Engineer: What surface does the binder cover on our target, a bacterial 5-formyltetrahydrofolate cyclo-ligase?

The target sequence is: MAQLFKEELRKEIKAKRKLINIDCQMLVENLMKTQEYKRAKNIMIFYPLKDEVNLLSLLKDKTKKFYLPKIDGENLLCCPYGEGDELCVSCFKTFEPVTEACDKNIVDFVIVPALCCDKNNYRLGYGGGFYDRFLKDFRGKKVVCLPEELIVETVYPEVHDVPVDLIITTSGQL

The starting binder, a 70-residue minibinder, is: MPLSEEELRELYEEFAKENGLEDIEKILKKAQKLFYKVMKEDSNMSFEEQEDFFINIVEMLFEQDLHRNQ

Predicted complex (target, then binder):
């Protein structure tokens, strides 16, 4: 039941995202102002695909260490990454680091990709479940950055879904 | 059906021109190689999805080239 509603919402949101010009620089600026970001030392981000929020300018903040996810079976590994480092392409069409994975507990701040979020801090992802599994036992701060147009009434959260701690929009902290 | 090498070249050249980027044969060839490697695993993409995916690869490769030449 909820999966059918999620699939219909994914289709609707994918179409809507093509019409939105995302002010990614404003999202980065609003994120960097938060105390959660200022306290973070080891930040996992994602390499953006088309229509995803591009937060790669964060890599210019040399006071932080950055990491990208790498798919390993059904799970995400956490791998060091810096500007210009080599990437490979996964079978899921994501770009992945070629560095060795580290203990994910070193990461204290993760920026999670999402199609949309609701006002109860649940996100709707692309359907692979990788971040849901990663976040289940993750101890650091969980963050989504999205334009305000992608905040919806509900993403049809289920009991096992993990809400994020912080949603940053172009207007600021939600 | 995967986009042909010629169709990918046209996309690459248009992207490079629109973004004021130098046309670099090595980047095109590597982007094509990565594109077809994935298409062998998953051929269920629409033409628009294929174009978007290829452009993502091209963008990523230009970013690598930029920072490696610093």
């Amino acid at each position: 039941m909820a999966q059918l509603f999620k699939e219909e919402l994914r289709k609707e949101i994918k179409a809507k995202r093509k019409l939105i010009n995302i002010d990614c620089q404003m999202l980065v600026e609003n994120l960097m102002k938060t105390q959660e970001y200022k306290r973070a030392k080891n930040i996992m981000i994602f390499y953006p695909l088309k229509d995803e929020v591009n937060l790669l300018s964060l890599l210019k903040d040399k006071t932080k260490k950055f990491y990208l996810p790498k798919i390993d079976g059904e799970n995400l590994l956490c791998c060091p990454y810096g500007e210009g480092d080599e990437l490979c392409v996964s079978c899921f069409k994501t770009f992945e680091p070629v560095t060795e994975a580290c203990d994910k507990n070193i990461v204290d701040f993760v920026i999670v990709p999402a199609l949309c979020c609701d006002k109860n801090n649940y996100r709707l992802g692309y359907g692979g479940g990788f971040y849901d599994r990663f976040l289940k036992d993750f101890r650091g701060k969980k963050v989504v950055c999205l334009p305000e147009e992608l905040i919806v009434e509900t993403v049809y959260p289920e009991v096992h879904d993990v809400p994020v701690d912080l949603i940053i929009t172009t207007s600021g902290q939600l | 059906m995967p986009l042909s090498e010629e169709e990918l070249r046209e996309l690459y050249e248009e992207f490079a021109k629109e973004n004021g980027l130098e046309d670099i044969e090595k980047i095109l060839k590597k982007a094509q190689k990565l594109f077809y490697k994935v298409m062998k695993e998953d051929s269920n993409m629409s033409f628009e999805e294929q174009e978007d995916f290829f452009i993502n690869i091209v963008e990523m490769l230009f970013e690598q080239d930029l920072h490696r030449n610093q």

Analyst: It covers a patch of loops and strands where the target's Y47, L87, V89 and F95 offer nonpolar surface, alongside the charged K50, E83 and K93. The binder meets it mainly with helix 3, helped by helix 2 and the loop between them. All structures and binding effects here are computed, not measured in a laboratory.

Engineer: Would you keep or drop the binder swap F53L, in helix 3?

Analyst: Either way; predicted binding hardly shifts, so the starting design stays. Phenylalanine lies against the target's V89 and K93. The smaller leucine retains only K93, but the binder's I57 picks up V89, perhaps compensating.

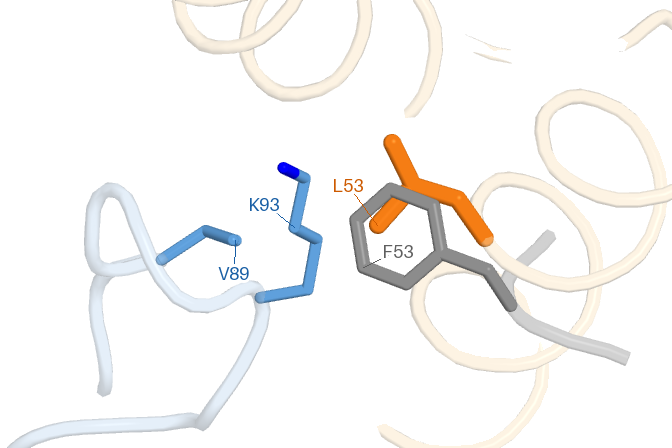
F53L beside target V89 and K93, with the old side chain gray, the new one orange and target residues blue. Dashes in these pictures mark polar contacts in a single prediction; the text goes by what most predictions agree on, which may be fewer bonds.

Engineer: Could I57Q, a turn further along, weaken the interaction?

Analyst: Yes, it likely weakens it greatly. Isoleucine rests against the target's F95, whereas glutamine yields no reliable pose. A polar amide probably suits that aromatic surface poorly.

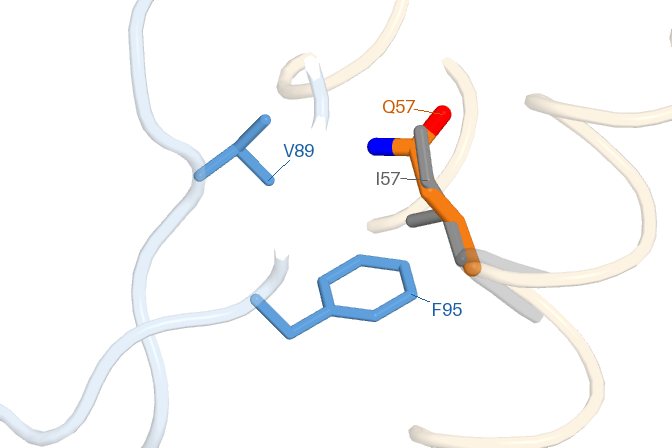
I57Q with target V89 and F95.

Engineer: How does H67A, late in helix 3, compare with the best design so far?

Analyst: It is predicted to bind better, and we carry it forward. Histidine touches the target's E83 and G84, alanine only E83. The binder's Q64 now reaches G84 and its K30 forms a salt bridge with target E86, so removing bulk may let neighbors settle against this loop.

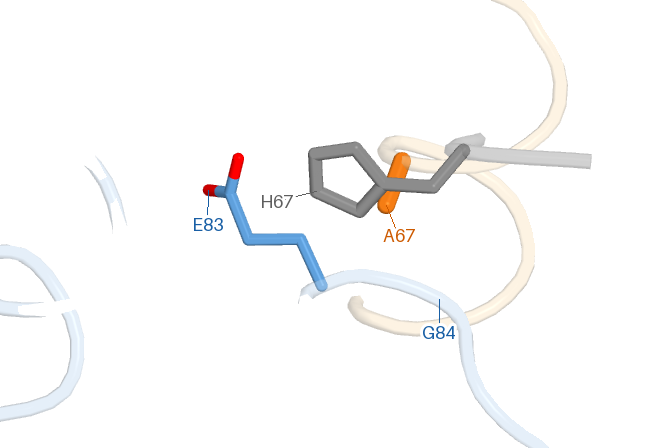
H67A with target E83 and G84.

Engineer: Keep or drop I57E?

Analyst: Drop it; predicted binding suffers. Glutamate still touches the target's F95, but the binder's K30 and R68 lose their salt bridges to target E86. As with glutamine, the likely problem is a polar group against a nonpolar ring.

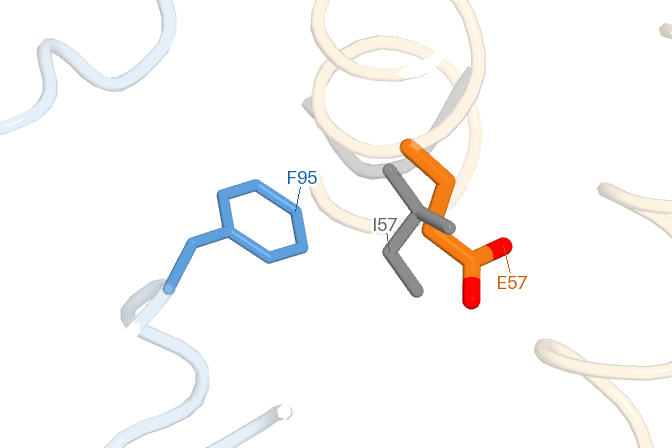
I57E with target F95.

Engineer: Might D52E, in helix 3, weaken binding?

Analyst: Unlikely; it should stay similar, and we retain aspartate. That residue forms a salt bridge with the target's K50 but sits near the like-charged target D51. The longer glutamate still touches K50, with neither the bridge nor the repulsion, which may roughly cancel.

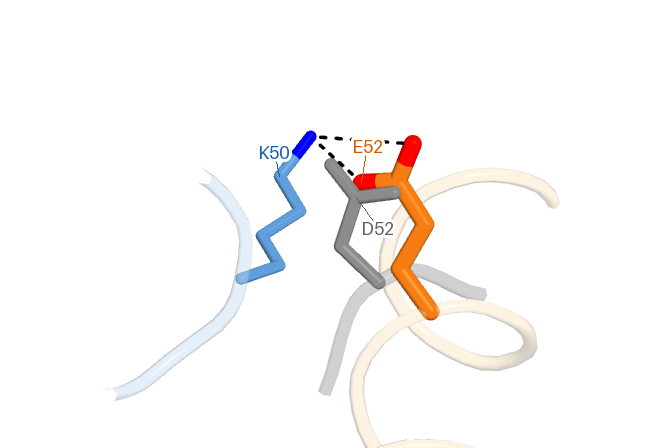
D52E with target K50.

Engineer: How does L34I, in helix 2, measure up?

Analyst: It outperforms the best design so far in the prediction and replaces it. Leucine sits against the target's V89, while isoleucine only grazes it, and the binder's R68 takes over from Q64 against target G84. These contacts don't explain the gain.

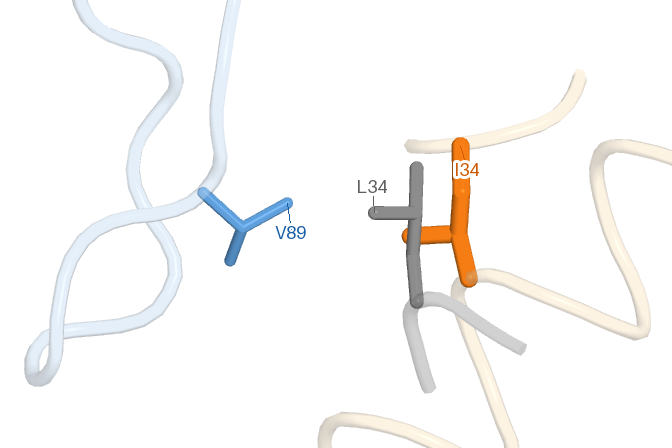
L34I with target V89.

Engineer: Would you keep E63R, in helix 3?

Analyst: Keep it; predicted binding improves, making this the best design so far. Glutamate scarcely reaches the target's Y47. Arginine hydrogen-bonds to it and leans on the target's L56, suggesting that its long stem and donor-rich tip both find a use.

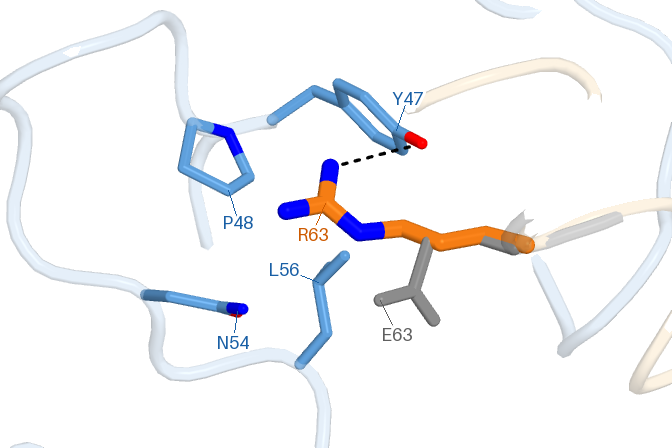
E63R with target Y47, P48, N54 and L56.

Engineer: Could F53L weaken this updated design?

Analyst: Probably not; predicted binding stays about level, and phenylalanine remains. Leucine again holds the target's K93 and gives up V89, so the aromatic ring appears dispensable.

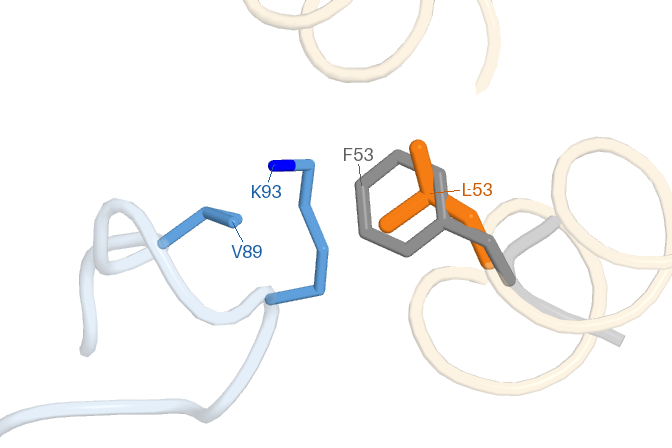
F53L in the updated binder, with target V89 and K93.

Engineer: Where does R63V stand against the best design so far?

Analyst: Its predicted affinity falls short. Valine cannot make arginine's hydrogen bond and only brushes the target's Y47 and L56. Like the earlier glutamate result, this suggests that reach and a hydrogen-bond donor matter here.

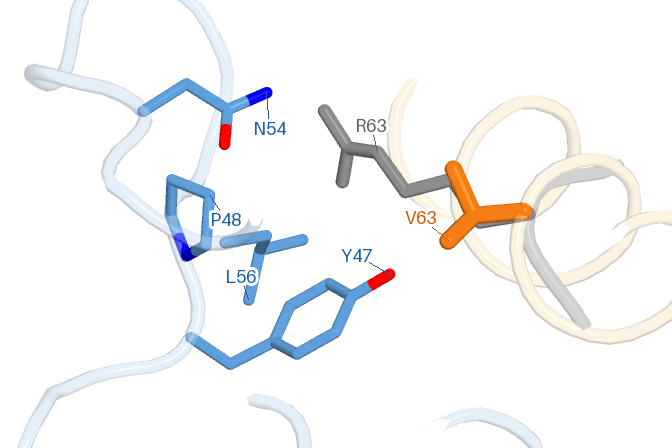
R63V with target Y47, P48, N54 and L56.

Engineer: Is N56R, midway along helix 3, one to keep?

Analyst: Drop it; modelled binding is weaker. Asparagine nestles against the target's L49 and F95 and hydrogen-bonds to its K50 backbone. Arginine bonds to the target's P48 and K93 backbones instead. Meanwhile the binder's R63 trades its bond to target Y47 for a salt bridge with E83, possibly a poor exchange.

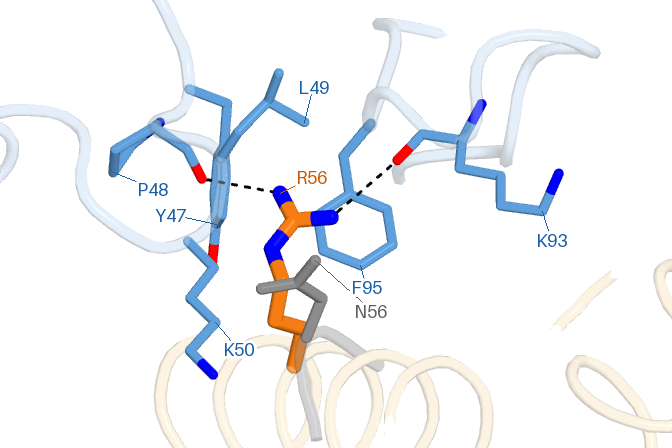
N56R with target Y47, P48, L49, K50, K93 and F95.

Engineer: Could N56I weaken the interaction?

Analyst: Yes, the prediction is much weaker. Isoleucine touches the target's L49, K50 and F95, but its side chain cannot hydrogen-bond to the K50 backbone. The binder's R63 again loses its bond to target Y47. Extra nonpolar contact apparently cannot make up for this.

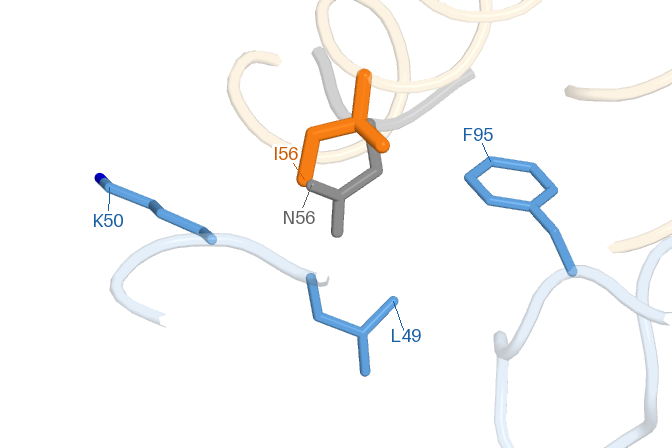
N56I with target L49, K50 and F95.

Engineer: How does N56G compare?

Analyst: It closely matches the best design so far in predicted affinity, without replacing it. However, the binder adopts a different pose, with glycine faintly touching the target's G128 and F130 in place of asparagine's partners. That says little about whether the original pose tolerates glycine.

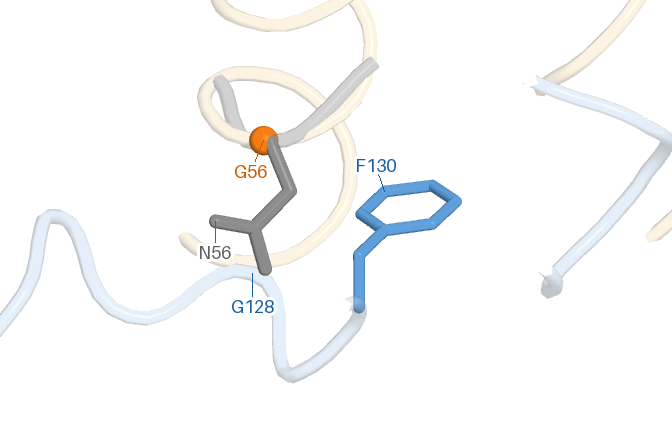
N56G with target G128 and F130, the old binder laid onto the new pose.

Engineer: Would you keep or drop N56M?

Analyst: Drop it; binding is expected to suffer. Methionine contacts the target's L49, K50 and F95 but lacks asparagine's backbone bond. As with arginine and isoleucine, the bond from binder R63 to target Y47 disappears, so bulkier side chains here may disturb the seating of the helix.

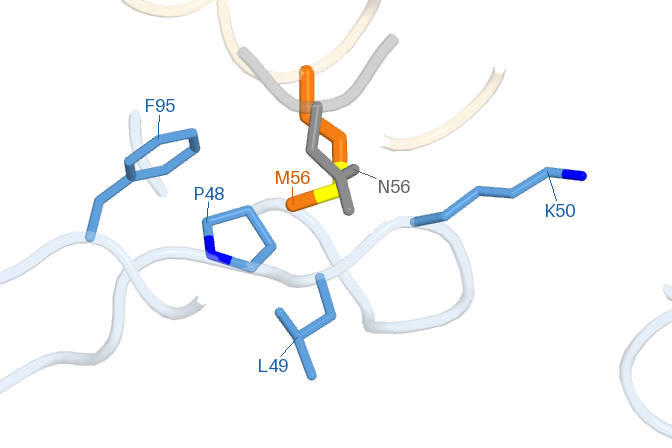
N56M with target P48, L49, K50 and F95.

Engineer: Might Q64P, also in helix 3, weaken binding?

Analyst: Yes, it likely weakens it severely. Glutamine hydrogen-bonds to the target's D85 backbone, and the proline variant has no dependable pose. Proline cannot donate that bond and tends to kink helices; either could contribute.

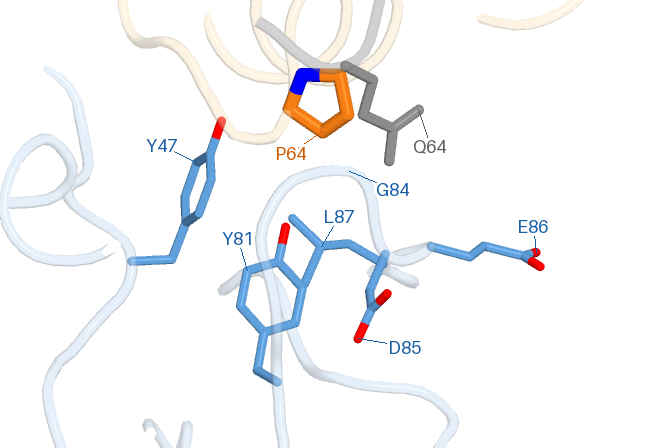
Q64P with target Y47, Y81, G84, D85, E86 and L87.

Engineer: How does I57L fare against the best design so far?

Analyst: They are nearly level in the prediction, so isoleucine stays. Both side chains rest on the target's F95. Taken with glutamine and glutamate, this suggests that nonpolar character matters more than exact branching.

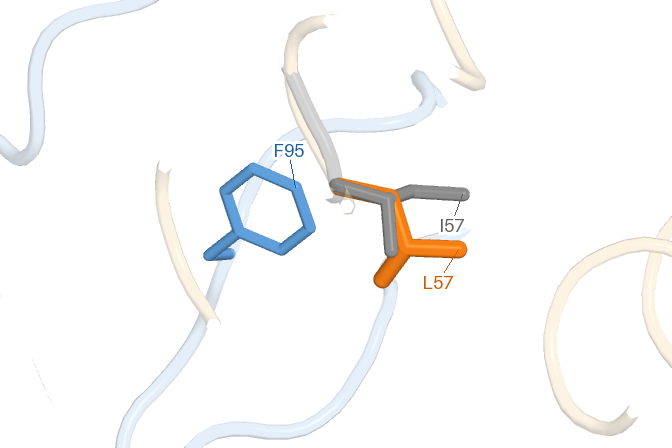
I57L with target F95.

Engineer: Keep or drop A67F?

Analyst: Drop it; predicted binding declines. Phenylalanine touches the target's E83 as alanine does, but the binder's R63 loses its hydrogen bond to target Y47. The ring may hold this end of the helix out of position.

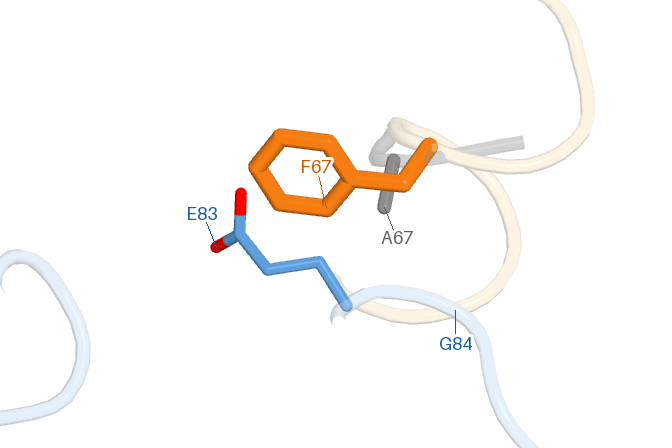
A67F with target E83 and G84.

Engineer: Could A67L weaken the interaction?

Analyst: Yes, it is predicted to weaken it sharply. Leucine touches the target's G84 as well as E83, while the binder's R68 loses its contact and backbone hydrogen bond with G84. Binder R63 also shifts from target Y47 to E83. Alanine beats histidine, phenylalanine and leucine, suggesting limited room, though size alone doesn't explain why leucine fares worse than phenylalanine.

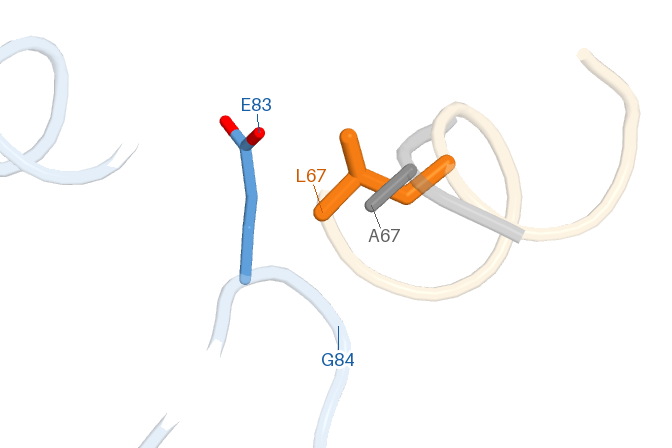
A67L with target E83 and G84.

Engineer: How does Q70S, at the binder's C-terminus, compare?

Analyst: Predicted affinity is much the same, so glutamine stays. It only skims the target's K60, and serine makes no lasting contact, so there is probably little to lose.

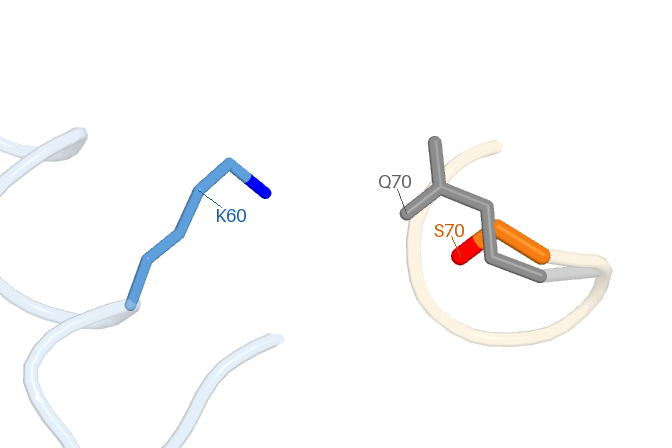
Q70S with target K60.

Engineer: Which design is best overall?

Analyst: The one carrying H67A, L34I and E63R. It is predicted to bind far better than the start, with a confidently modelled interface.

Its sequence is: MPLSEEELRELYEEFAKENGLEDIEKILKKAQKIFYKVMKEDSNMSFEEQEDFFINIVEMLFRQDLARNQ

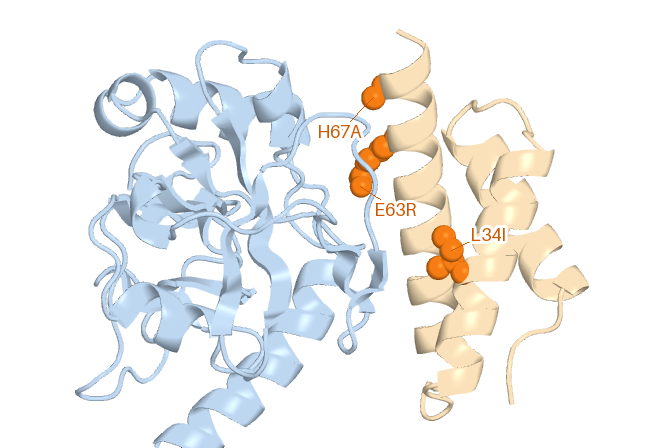
The final complex, with the target pale blue, the binder pale orange and side chains that differ from the start as orange spheres.

Engineer: So what does this target want from a binder?

Analyst: The predictions favor a nonpolar center: isoleucine or leucine at binder position 57 against target F95, and phenylalanine or leucine at 53 beside target K93. The binder's M60, covering target Y47, L87 and F95, and its V38, against V89 and K93, complete that center but are never varied. Isoleucine is preferred to leucine at binder position 34, for unclear reasons.

Around the center, the predictions favor well-placed polar groups: binder N56 bonding to the target's K50 backbone, R63 to Y47, and Q64 to the D85 backbone, with a small alanine at 67. The binder's D42, E48, D52 and R68 form salt bridges with target K93, K18, K50 and E86 respectively, although only D52 is varied, and glutamate serves about as well there. In the binder, the predictions argue against polar side chains at 57, bulkier ones at 56 or 67, a short nonpolar one at 63, and proline at 64.